The target is an SRPBCC domain-containing protein, or possibly one domain of it, and the binder is a 117-residue nanobody.

Target sequence: MKSQNYSTTFIVDETPEEAFAAINNVRDWWSGNIEGSTNKLGDEWTYRYKDIHYSKQKITEFIPGKKVVWLVLDSYLNFIEDKTEWNGTKITFEIGKKGDKTEVRFDHLGLTPEVECYDACSNAWGGYVNNSLRNLITKGKGRPNRKEQVATKKKTVKAKPIGKKNRKK

Starting nanobody: QLQLVESGGGLVQAGGSLRLSCTASGSAYIMGWFRQGPGKEREFVASIRTRRGNTYYVDSVKGRFTISRDNAKNTLYLQMNSLKSEDTAVYYCAAVTFQDGEWSQHWGKGTRVTVSS

Backbone model:
Amino acid sequence: MKSQNYSTTFIVDETPEEAFAAINNVRDWWSGNIEGSTNKLGDEWTYRYKDIHYSKQKITEFIPGKKVVWLVLDSYLNFIEDKTEWNGTKITFEIGKKGDKTEVRFDHLGLTPEVECYDACSNAWGGYVNNSLRNLITKGKGRPNRKEQVATKKKTVKAKPIGKKNRKK
Amino acid sequence: QLQLVESGGGLVQAGGSLRLSCTASGSAYIMGWFRQGPGKEREFVASIRTRRGNTYYVDSVKGRFTISRDNAKNTLYLQMNSLKSEDTAVYYCAAVTFQDGEWSQHWGKGTRVTVSS
Repeated sequence: MKSQNYSTTFIVDETPEEAFAAINNVRDWWSGNIEGSTNKLGDEWTYRYKDIHYSKQKITEFIPGKKVVWLVLDSYLNFIEDKTEWNGTKITFEIGKKGDKTEVRFDHLGLTPEVECYDACSNAWGGYVNNSLRNLITKGKGRPNRKEQVATKKKTVKAKPIGKKNRKK
Repeated sequence: QLQLVESGGGLVQAGGSLRLSCTASGSAYIMGWFRQGPGKEREFVASIRTRRGNTYYVDSVKGRFTISRDNAKNTLYLQMNSLKSEDTAVYYCAAVTFQDGEWSQHWGKGTRVTVSS
């Protein structure tokens, strides 16, 4: 079996600078449940979706209008055997001109057909990148995961073991 | 909404066997089994990739449990052999889907397995 990283590419009429800005507005295309700054070299930020998926990314390359790379520092996927299989993988966005248009290439280096989540994760990236991010660039509005409503207004127990999943800070 | 219905739980002597079933109302990318023992958090047991068929197990059940799937019936199985008292738990069928730009993880109501010594 030939091992290839997940990759997808789309083309837009907008400029490389507009694509670059949209990519770094991660809250507008991936999730409203992101903590931390997402828009300069060295930024570390976290993504969380319920009890299902957590990841912490560091921006390790940041070339305006051309390239952004996220190194996955820590991760959790509750539905697979190797909960941390995203650890050490890289998520990359490369932007270039194609004639008068802009090409955006997305790669998740380390997300290959051999890893357990590949089918699920690649399908999710397809939705987020090819639909949500592209729409953010072209229409100014993506479809990120909605920001979760805080359940603390209905108090039944003082504390749950949040530190096991969320209290790394 | 994907619905998952488990069956096959029961009381069994240590060293015995049980087969759990889970019927799903739709398709998912990954299906699996989790369990929750008395006073414990829910833990991963086994999973299967529905498109490729690869299977995965927590170390404590390797060689004793076998996960499988009947694609035509959309039914997930867990064959549990050489059962131990520490396998006593409520077993939950789980499935992961991606729909309308969101992850969804779906759970059955669970089926109880009690292993007596």

The site centres on a helical stretch of the target, from Cys117 to Tyr128. Around it lie an acidic patch (Glu81, Glu116, Asp119) and a hydrophobic one (Tyr49, Ile52, Phe79, Ala120, Ala124). Numbering is sequential along each chain and follows no antibody scheme. Every structure and outcome here is computed rather than measured. Each mutant is made from the running best, initially the starting nanobody, and compared with it.

## Mutant 1: p.Arg49Leu

Binder Arg49 forms a salt bridge with target Asp119, rests against Glu116 and hydrogen-bonds to the backbone of Pro113 and Val115. Once p.Arg49Leu is introduced, the nanobody becomes a far weaker binder in the prediction. No reliable pose emerges, probably because leucine offers neither charge nor side-chain hydrogen bonds.

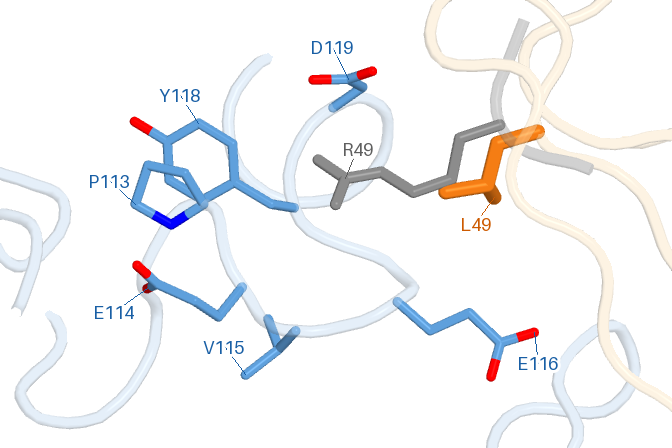
The p.Arg49Leu site, with the old side chain gray, the new one orange, and target residues including Pro113, Val115 and Asp119 blue. These views use one predicted model apiece and draw its polar contacts as dashes; some don't hold up in repeat predictions, and the text doesn't count them.

## Mutant 2: p.Arg49Lys

Lysine keeps a positive charge where binder Arg49 meets target Asp119 and the adjoining loop. Compared with the running best, p.Arg49Lys is predicted to reduce affinity sharply. The binder cannot be placed with confidence, which suggests that charge is not enough: arginine's broad guanidinium can reach backbone and carboxylate together.

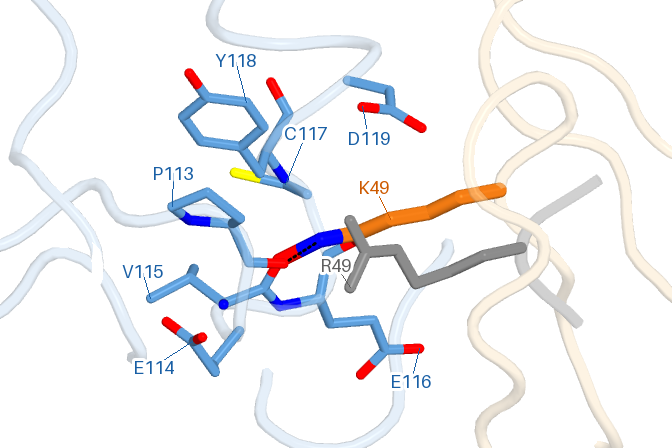
Close-up of p.Arg49Lys with target Pro113 through Asp119.

## Mutant 3: p.Tyr29Gln and p.Arg49Trp

Binder Tyr29 lies against target Asp119, Ala120 and Asn123, hydrogen-bonding to the last, while binder Arg49 holds Asp119 and the preceding loop. The variant with p.Tyr29Gln and p.Arg49Trp shows greatly reduced predicted binding and has no dependable pose. Losing the arginine could account for this, so glutamine cannot be judged.

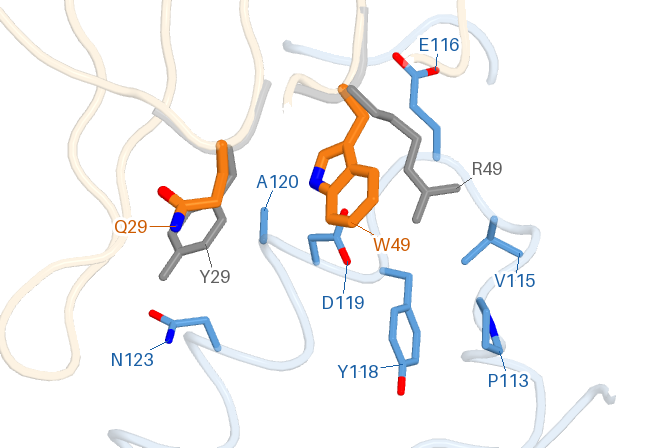
Mutations p.Tyr29Gln and p.Arg49Trp laid onto the earlier pose, near target Glu116, Asp119 and Asn123.

## Mutant 4: p.Arg52Asn and p.Val96Ile

Binder Arg52 touches target Pro113, and binder Val96 touches target Phe79. With p.Arg52Asn and p.Val96Ile, modelled binding rises, and both are carried forward.

Asn52 makes no lasting contact, Ile96 still meets Phe79, and binder Arg51 gains a salt bridge to target Asp119. That bridge or a snugger fit of isoleucine may help, but neither mutation can be credited separately.

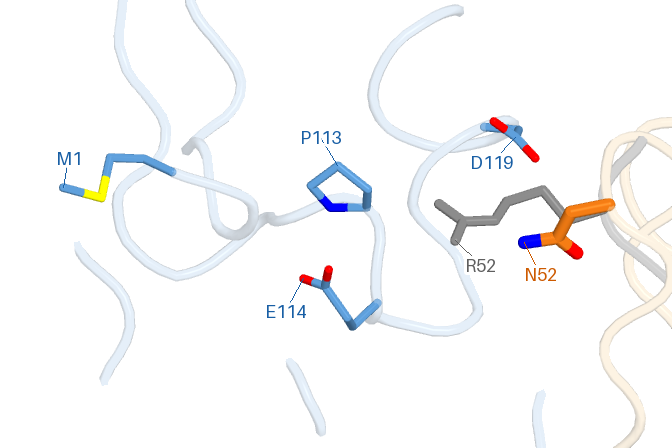
Close-up of p.Arg52Asn with target Pro113, Glu114 and Asp119.

## Mutant 5: p.Tyr29Phe

This mutation removes the hydroxyl from binder Tyr29, which hydrogen-bonds to target Asn123 and also touches Asp119 and Ala120. The predicted change in binding for p.Tyr29Phe is an increase, making this the running best. Phe29 keeps the packing without the hydrogen bond. The contacts alone don't explain the gain; perhaps the hydroxyl costs more to desolvate than it returns.

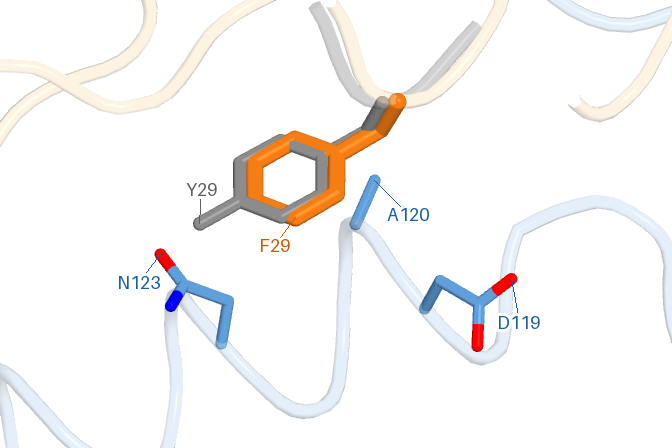
Close-up of p.Tyr29Phe with target Asp119, Ala120 and Asn123.

## Mutant 6: p.Trp103Phe

In the running best, binder Trp103 sits among target Tyr49, Ile52, His53, Phe79, Ala120, Cys121 and Ala124. It hydrogen-bonds to His53 and, through its backbone, to Tyr49. The nanobody with p.Trp103Phe is a much weaker predicted binder.

Phe103 keeps the backbone bond but reaches only Tyr49, Ala120 and Ala124, and binder Phe98 loses target Tyr128. The smaller ring apparently underfills the pocket.

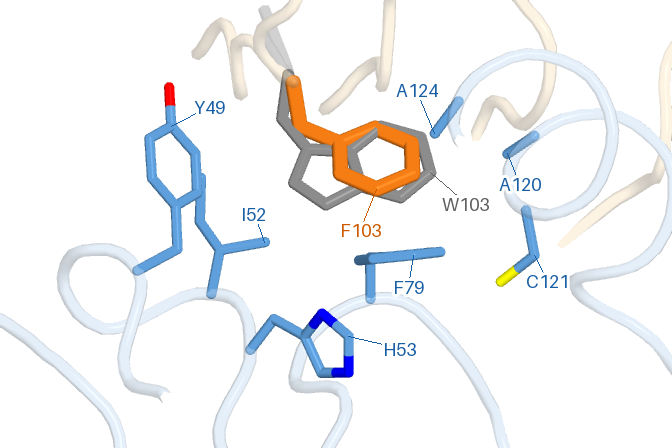
Close-up of p.Trp103Phe with target Tyr49, Ile52, His53, Phe79 and Ala124.

## Mutant 7: p.Ile30Tyr

Binder Ile30 nestles against target Phe79 and Glu116. Once p.Ile30Tyr is introduced, the nanobody is expected to bind far more weakly.

Tyr30 touches target Phe79, Cys117, Asp119 and Ala120 and hydrogen-bonds to the Glu116 backbone. Other binder residues pick up contacts at target Asn78 and Phe79, but binder Phe29, Phe44 and Ser47 lose their respective holds on target Ala120, Glu81 and Glu116. The bulky ring seems to fit only by disturbing its neighbours.

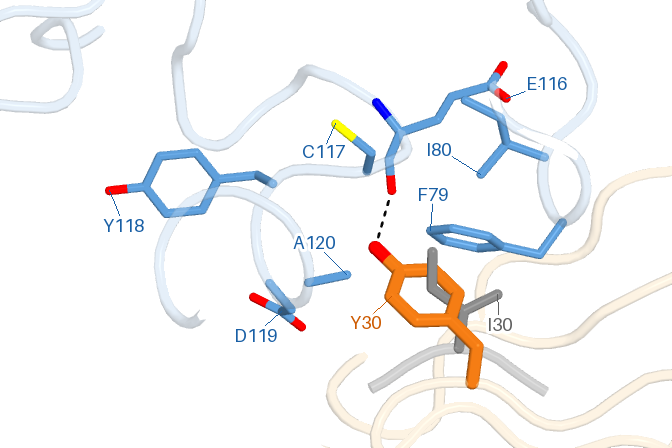
Close-up of p.Ile30Tyr with target Phe79, Glu116, Cys117 and Ala120.

## Mutant 8: p.Phe29Met and p.Arg49Asn

Binder Phe29 covers target Asp119, Ala120 and Asn123, and binder Arg49 links Asp119 to the target backbone at Pro113 and Val115. Together, p.Phe29Met and p.Arg49Asn are predicted to cut affinity severely, leaving no trustworthy pose. Asparagine is probably too short, and lacks the charge, to stand in for arginine; methionine's effect is not isolated.

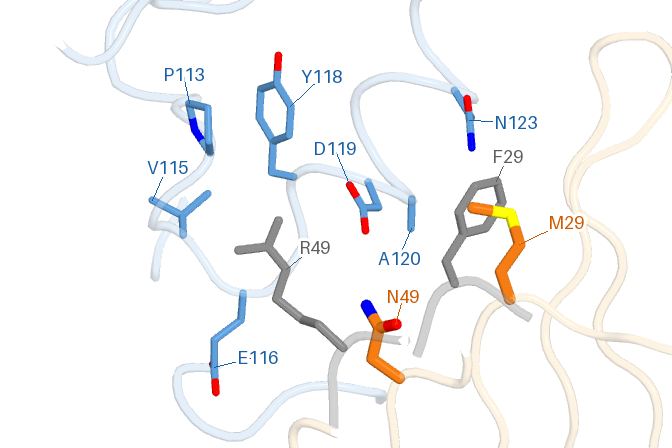
Close-up of p.Phe29Met and p.Arg49Asn with target Pro113, Asp119 and Asn123.

## Mutant 9: p.Trp103Pro

Proline replaces the binder tryptophan that spans the pocket between target Tyr49, Phe79 and the helix. The p.Trp103Pro variant shows much poorer binding in the model. Pro103 retains only the packing and backbone bond with Tyr49, and binder Phe98 trades target Tyr128 for Asn123. The vacated pocket is the likely cause.

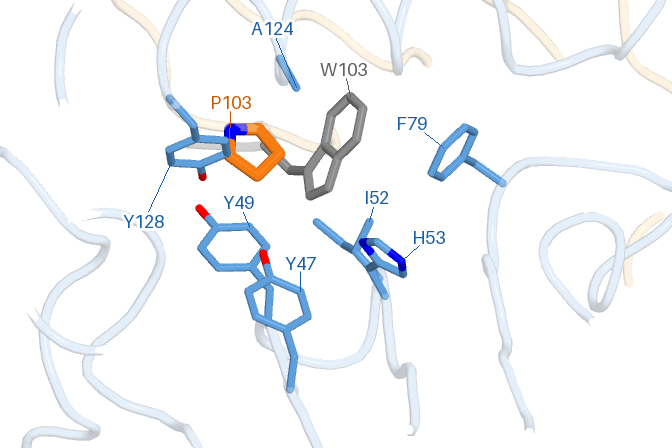
Close-up of p.Trp103Pro with target Tyr49, Ile52, Phe79 and Tyr128.

## Mutant 10: p.Glu102Leu

Binder Glu102 leans on target Tyr49 and hydrogen-bonds to it. With p.Glu102Leu, computed binding drops steeply, and the pose becomes uncertain. Leucine cannot accept that bond, which may matter, though so small a contact hardly explains so large a loss.

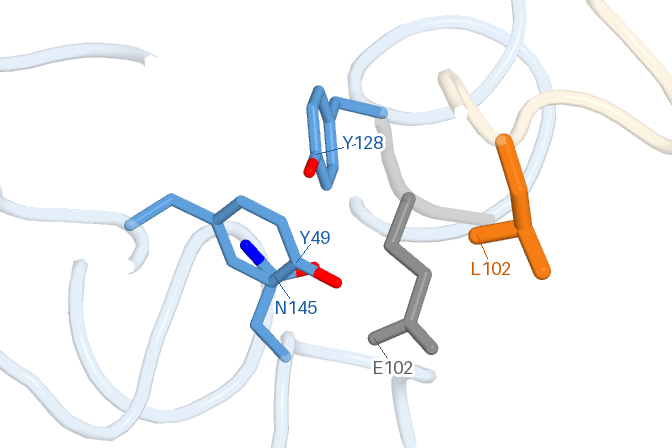
Mutation p.Glu102Leu laid onto the earlier pose, near target Tyr49, Tyr128 and Asn145.

## Mutant 11: p.Phe29Gly

Glycine removes the binder side chain that lies over target Asp119, Ala120 and Asn123. The predicted change in binding for p.Phe29Gly is a large decrease, with no convincing placement on the target. Presumably the helix is left uncovered, and glycine may also loosen the binder loop.

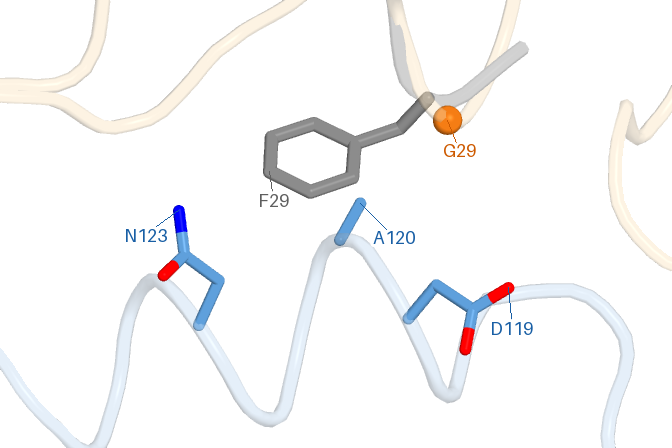
Close-up of p.Phe29Gly with target Asp119, Ala120 and Asn123.

## Mutant 12: p.Trp103Leu and p.Gln105Asp

Binder Trp103 occupies the hydrophobic pocket, while binder Gln105 touches target Ile52 and hydrogen-bonds to Asn78. The nanobody with p.Trp103Leu and p.Gln105Asp is a far weaker predicted binder than the running best, and its pose is unresolved. An underfilled pocket would fit the earlier mutants, although aspartate may contribute too.

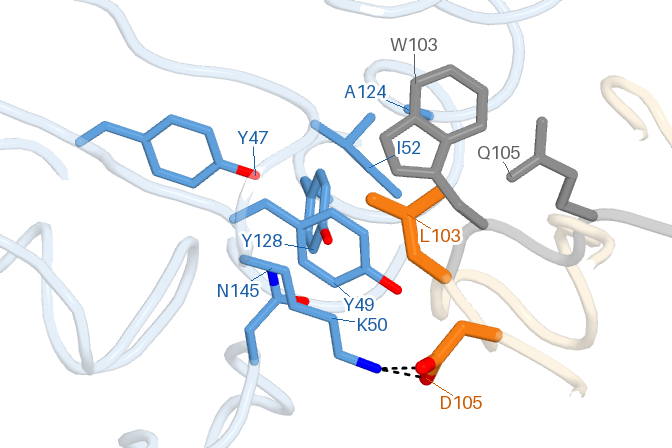
Close-up of p.Trp103Leu and p.Gln105Asp with target Tyr49, Ile52 and Ala124.

## Mutant 13: p.Phe29Glu and p.Arg51Ala

Binder Phe29 rests on target Asp119, Ala120 and Asn123, and binder Arg51 forms a salt bridge with Asp119. Once p.Phe29Glu and p.Arg51Ala are introduced, predicted binding is neither appreciably tighter nor weaker, and the running best stays.

Glu29 lies against Asp119 and Ala120 and hydrogen-bonds to Asn123, while Ala51 only grazes Asp119. Binder Phe98 gains target Asn123, and binder Gly101 loses its backbone bond to target Tyr128. Neither the ring nor this salt bridge looks essential, although the mutations could be offsetting each other.

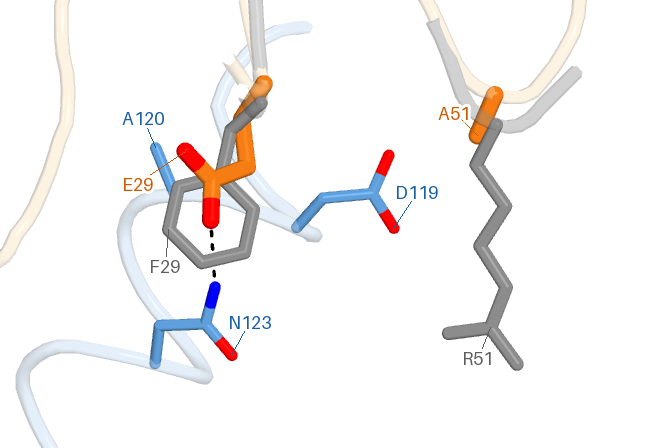
Close-up of p.Phe29Glu and p.Arg51Ala with target Asp119, Ala120 and Asn123.

## Mutant 14: p.Gly101Asn

Binder Gly101 meets the target only through a backbone hydrogen bond to Tyr128. Compared with the running best, p.Gly101Asn is predicted to enhance affinity, and it is carried forward.

Asn101 keeps that bond, adds one from its backbone to target Asn145, and settles against Gly127 and Tyr128. Its side chain hydrogen-bonds to the target backbone at Gly127 and Arg143. This wider polar network seems to outweigh binder Trp103 losing contact with target His53 and Cys121.

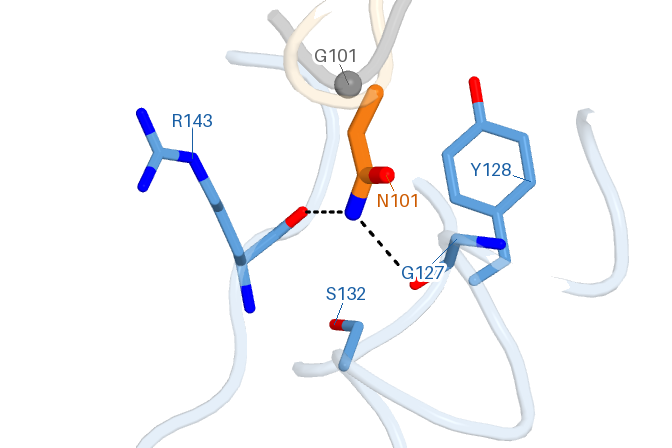
Close-up of p.Gly101Asn with target Gly127, Tyr128, Ser132 and Arg143.

## Mutant 15: p.Tyr56Arg

Binder Tyr56 lies against target Glu81 and Glu116. With p.Tyr56Arg, modelled binding drops. Arg56 touches the same glutamates and forms salt bridges with them, so the contacts do not explain the loss. Perhaps ordering and desolvating a flexible, charged side chain costs more than the ion pairs repay.

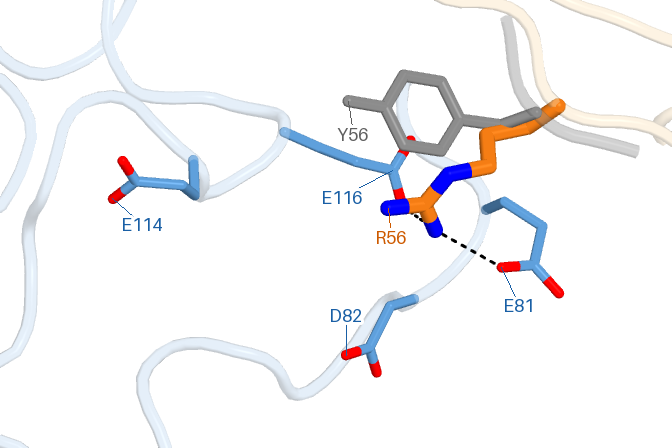
Close-up of p.Tyr56Arg with target Glu81, Asp82, Glu114 and Glu116.

## Mutant 16: p.Tyr56Glu and p.Asn101Thr

Binder Tyr56 contacts target Glu81 and Glu116, and binder Asn101 engages target Gly127, Tyr128, Arg143 and Asn145. The computed change in binding for p.Tyr56Glu with p.Asn101Thr is a large decrease.

Thr101 keeps those partners except Gly127, whereas Glu56 merely brushes target Lys164. The pose shifts: binder Arg49 picks up target Phe79 and Ile80, binder Phe44 leaves target Ile80 and Glu81, and binder Ile30 leaves target Glu116. Repulsion from the acidic patch is plausible, but threonine's share is unknown.

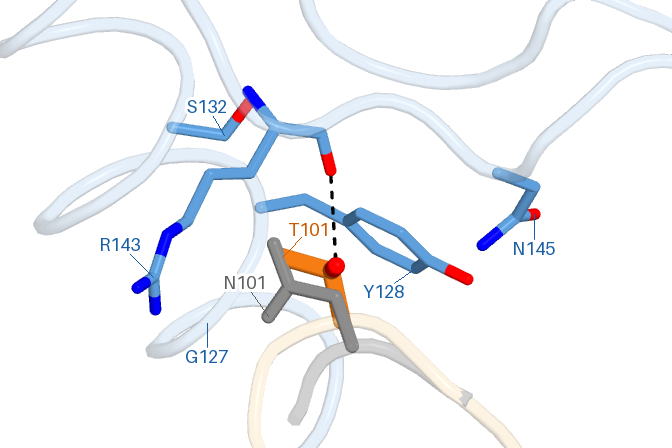
Close-up of p.Asn101Thr with target Gly127, Tyr128, Arg143 and Asn145.

## Mutant 17: p.Tyr56Leu

Leucine replaces the binder ring that rests on target Glu81 and Glu116. The p.Tyr56Leu variant shows greatly reduced predicted binding, without a credible pose. Hydrophobicity alone seems insufficient; tyrosine's flat face and polar tip may suit these glutamates better.

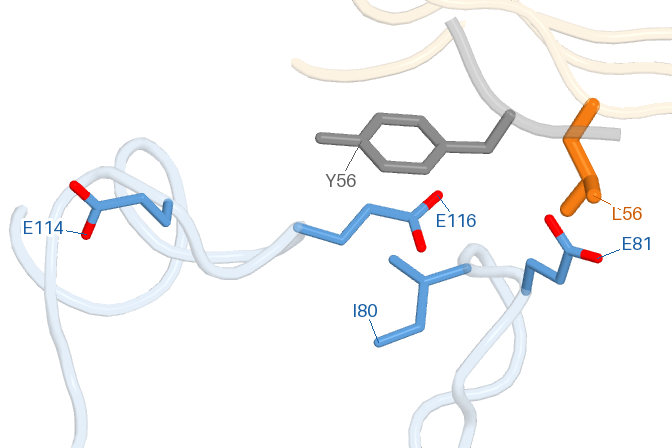
Close-up of p.Tyr56Leu with target Ile80, Glu81, Glu114 and Glu116.

## Mutant 18: p.Glu102Leu and p.Trp103Arg

Binder Glu102 and Trp103 both engage target Tyr49, and the tryptophan also touches target Ile52, Phe79, Ala120 and Ala124. The nanobody with p.Glu102Leu and p.Trp103Arg is a much weaker predicted binder and cannot be placed reliably. The leucine is already damaging alone, and a charge in the hydrophobic pocket may add to the cost.

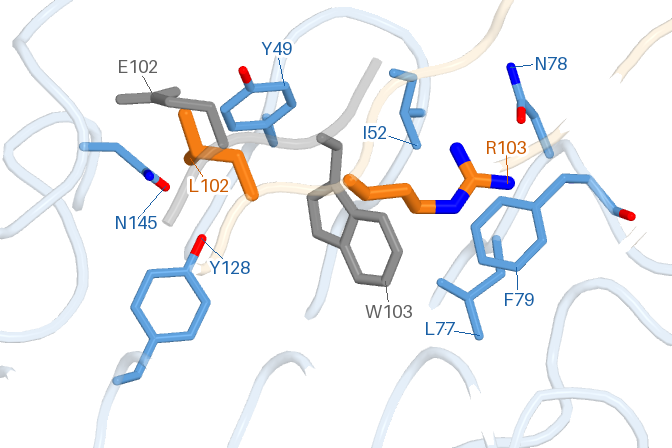
Mutations p.Glu102Leu and p.Trp103Arg laid onto the earlier pose, near target Tyr49, Ile52 and Phe79.

## The overall best and what the target favors

Mutant 14 ranks highest in the series. It carries p.Tyr29Phe, p.Arg52Asn, p.Val96Ile and p.Gly101Asn, has a confidently modelled interface, and is predicted to bind far better than the starting nanobody.

Its sequence: QLQLVESGGGLVQAGGSLRLSCTASGSAFIMGWFRQGPGKEREFVASIRTRNGNTYYVDSVKGRFTISRDNAKNTLYLQMNSLKSEDTAVYYCAAITFQDNEWSQHWGKGTRVTVSS

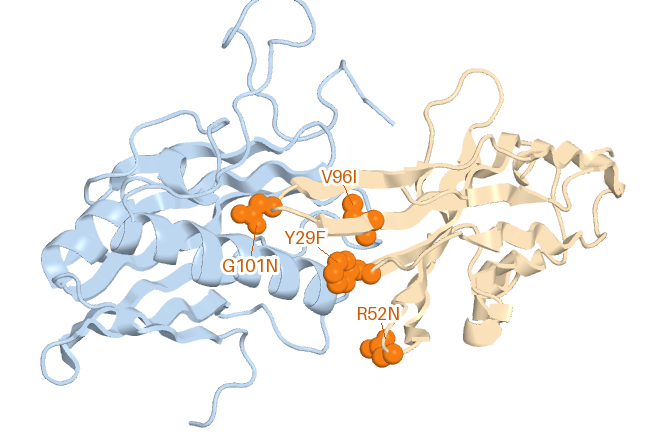
The whole final complex, with the target pale blue, the binder pale orange, and side chains that differ from the start as orange spheres.

The predictions favor a binder anchored by arginine at 49, which joins target Asp119 to the nearby loop backbone, and by tryptophan at 103, which fills the pocket between target Tyr49, Phe79 and the helix. Even lysine and phenylalanine, their closest substitutes, fare poorly.

Around these anchors, the predictions favor binder Ile30 against target Phe79, binder Tyr56 on target Glu81 and Glu116, and binder Glu102 beside target Tyr49. Binder position 29 appears to need a side chain that covers the helix, with phenylalanine preferred to tyrosine, and position 101 benefits from an asparagine that reaches the target backbone. Binder Asn52 and Ile96 are supported only as a pair.

The changes to avoid, on these predictions, are shrinking binder position 103, putting a bulky ring at 30, stripping 29 to glycine, and placing leucine at 49, 56 or 102. An acid at 56 is also suspect. Extra contacts, even salt bridges to the acidic patch, do not by themselves bring better predicted binding.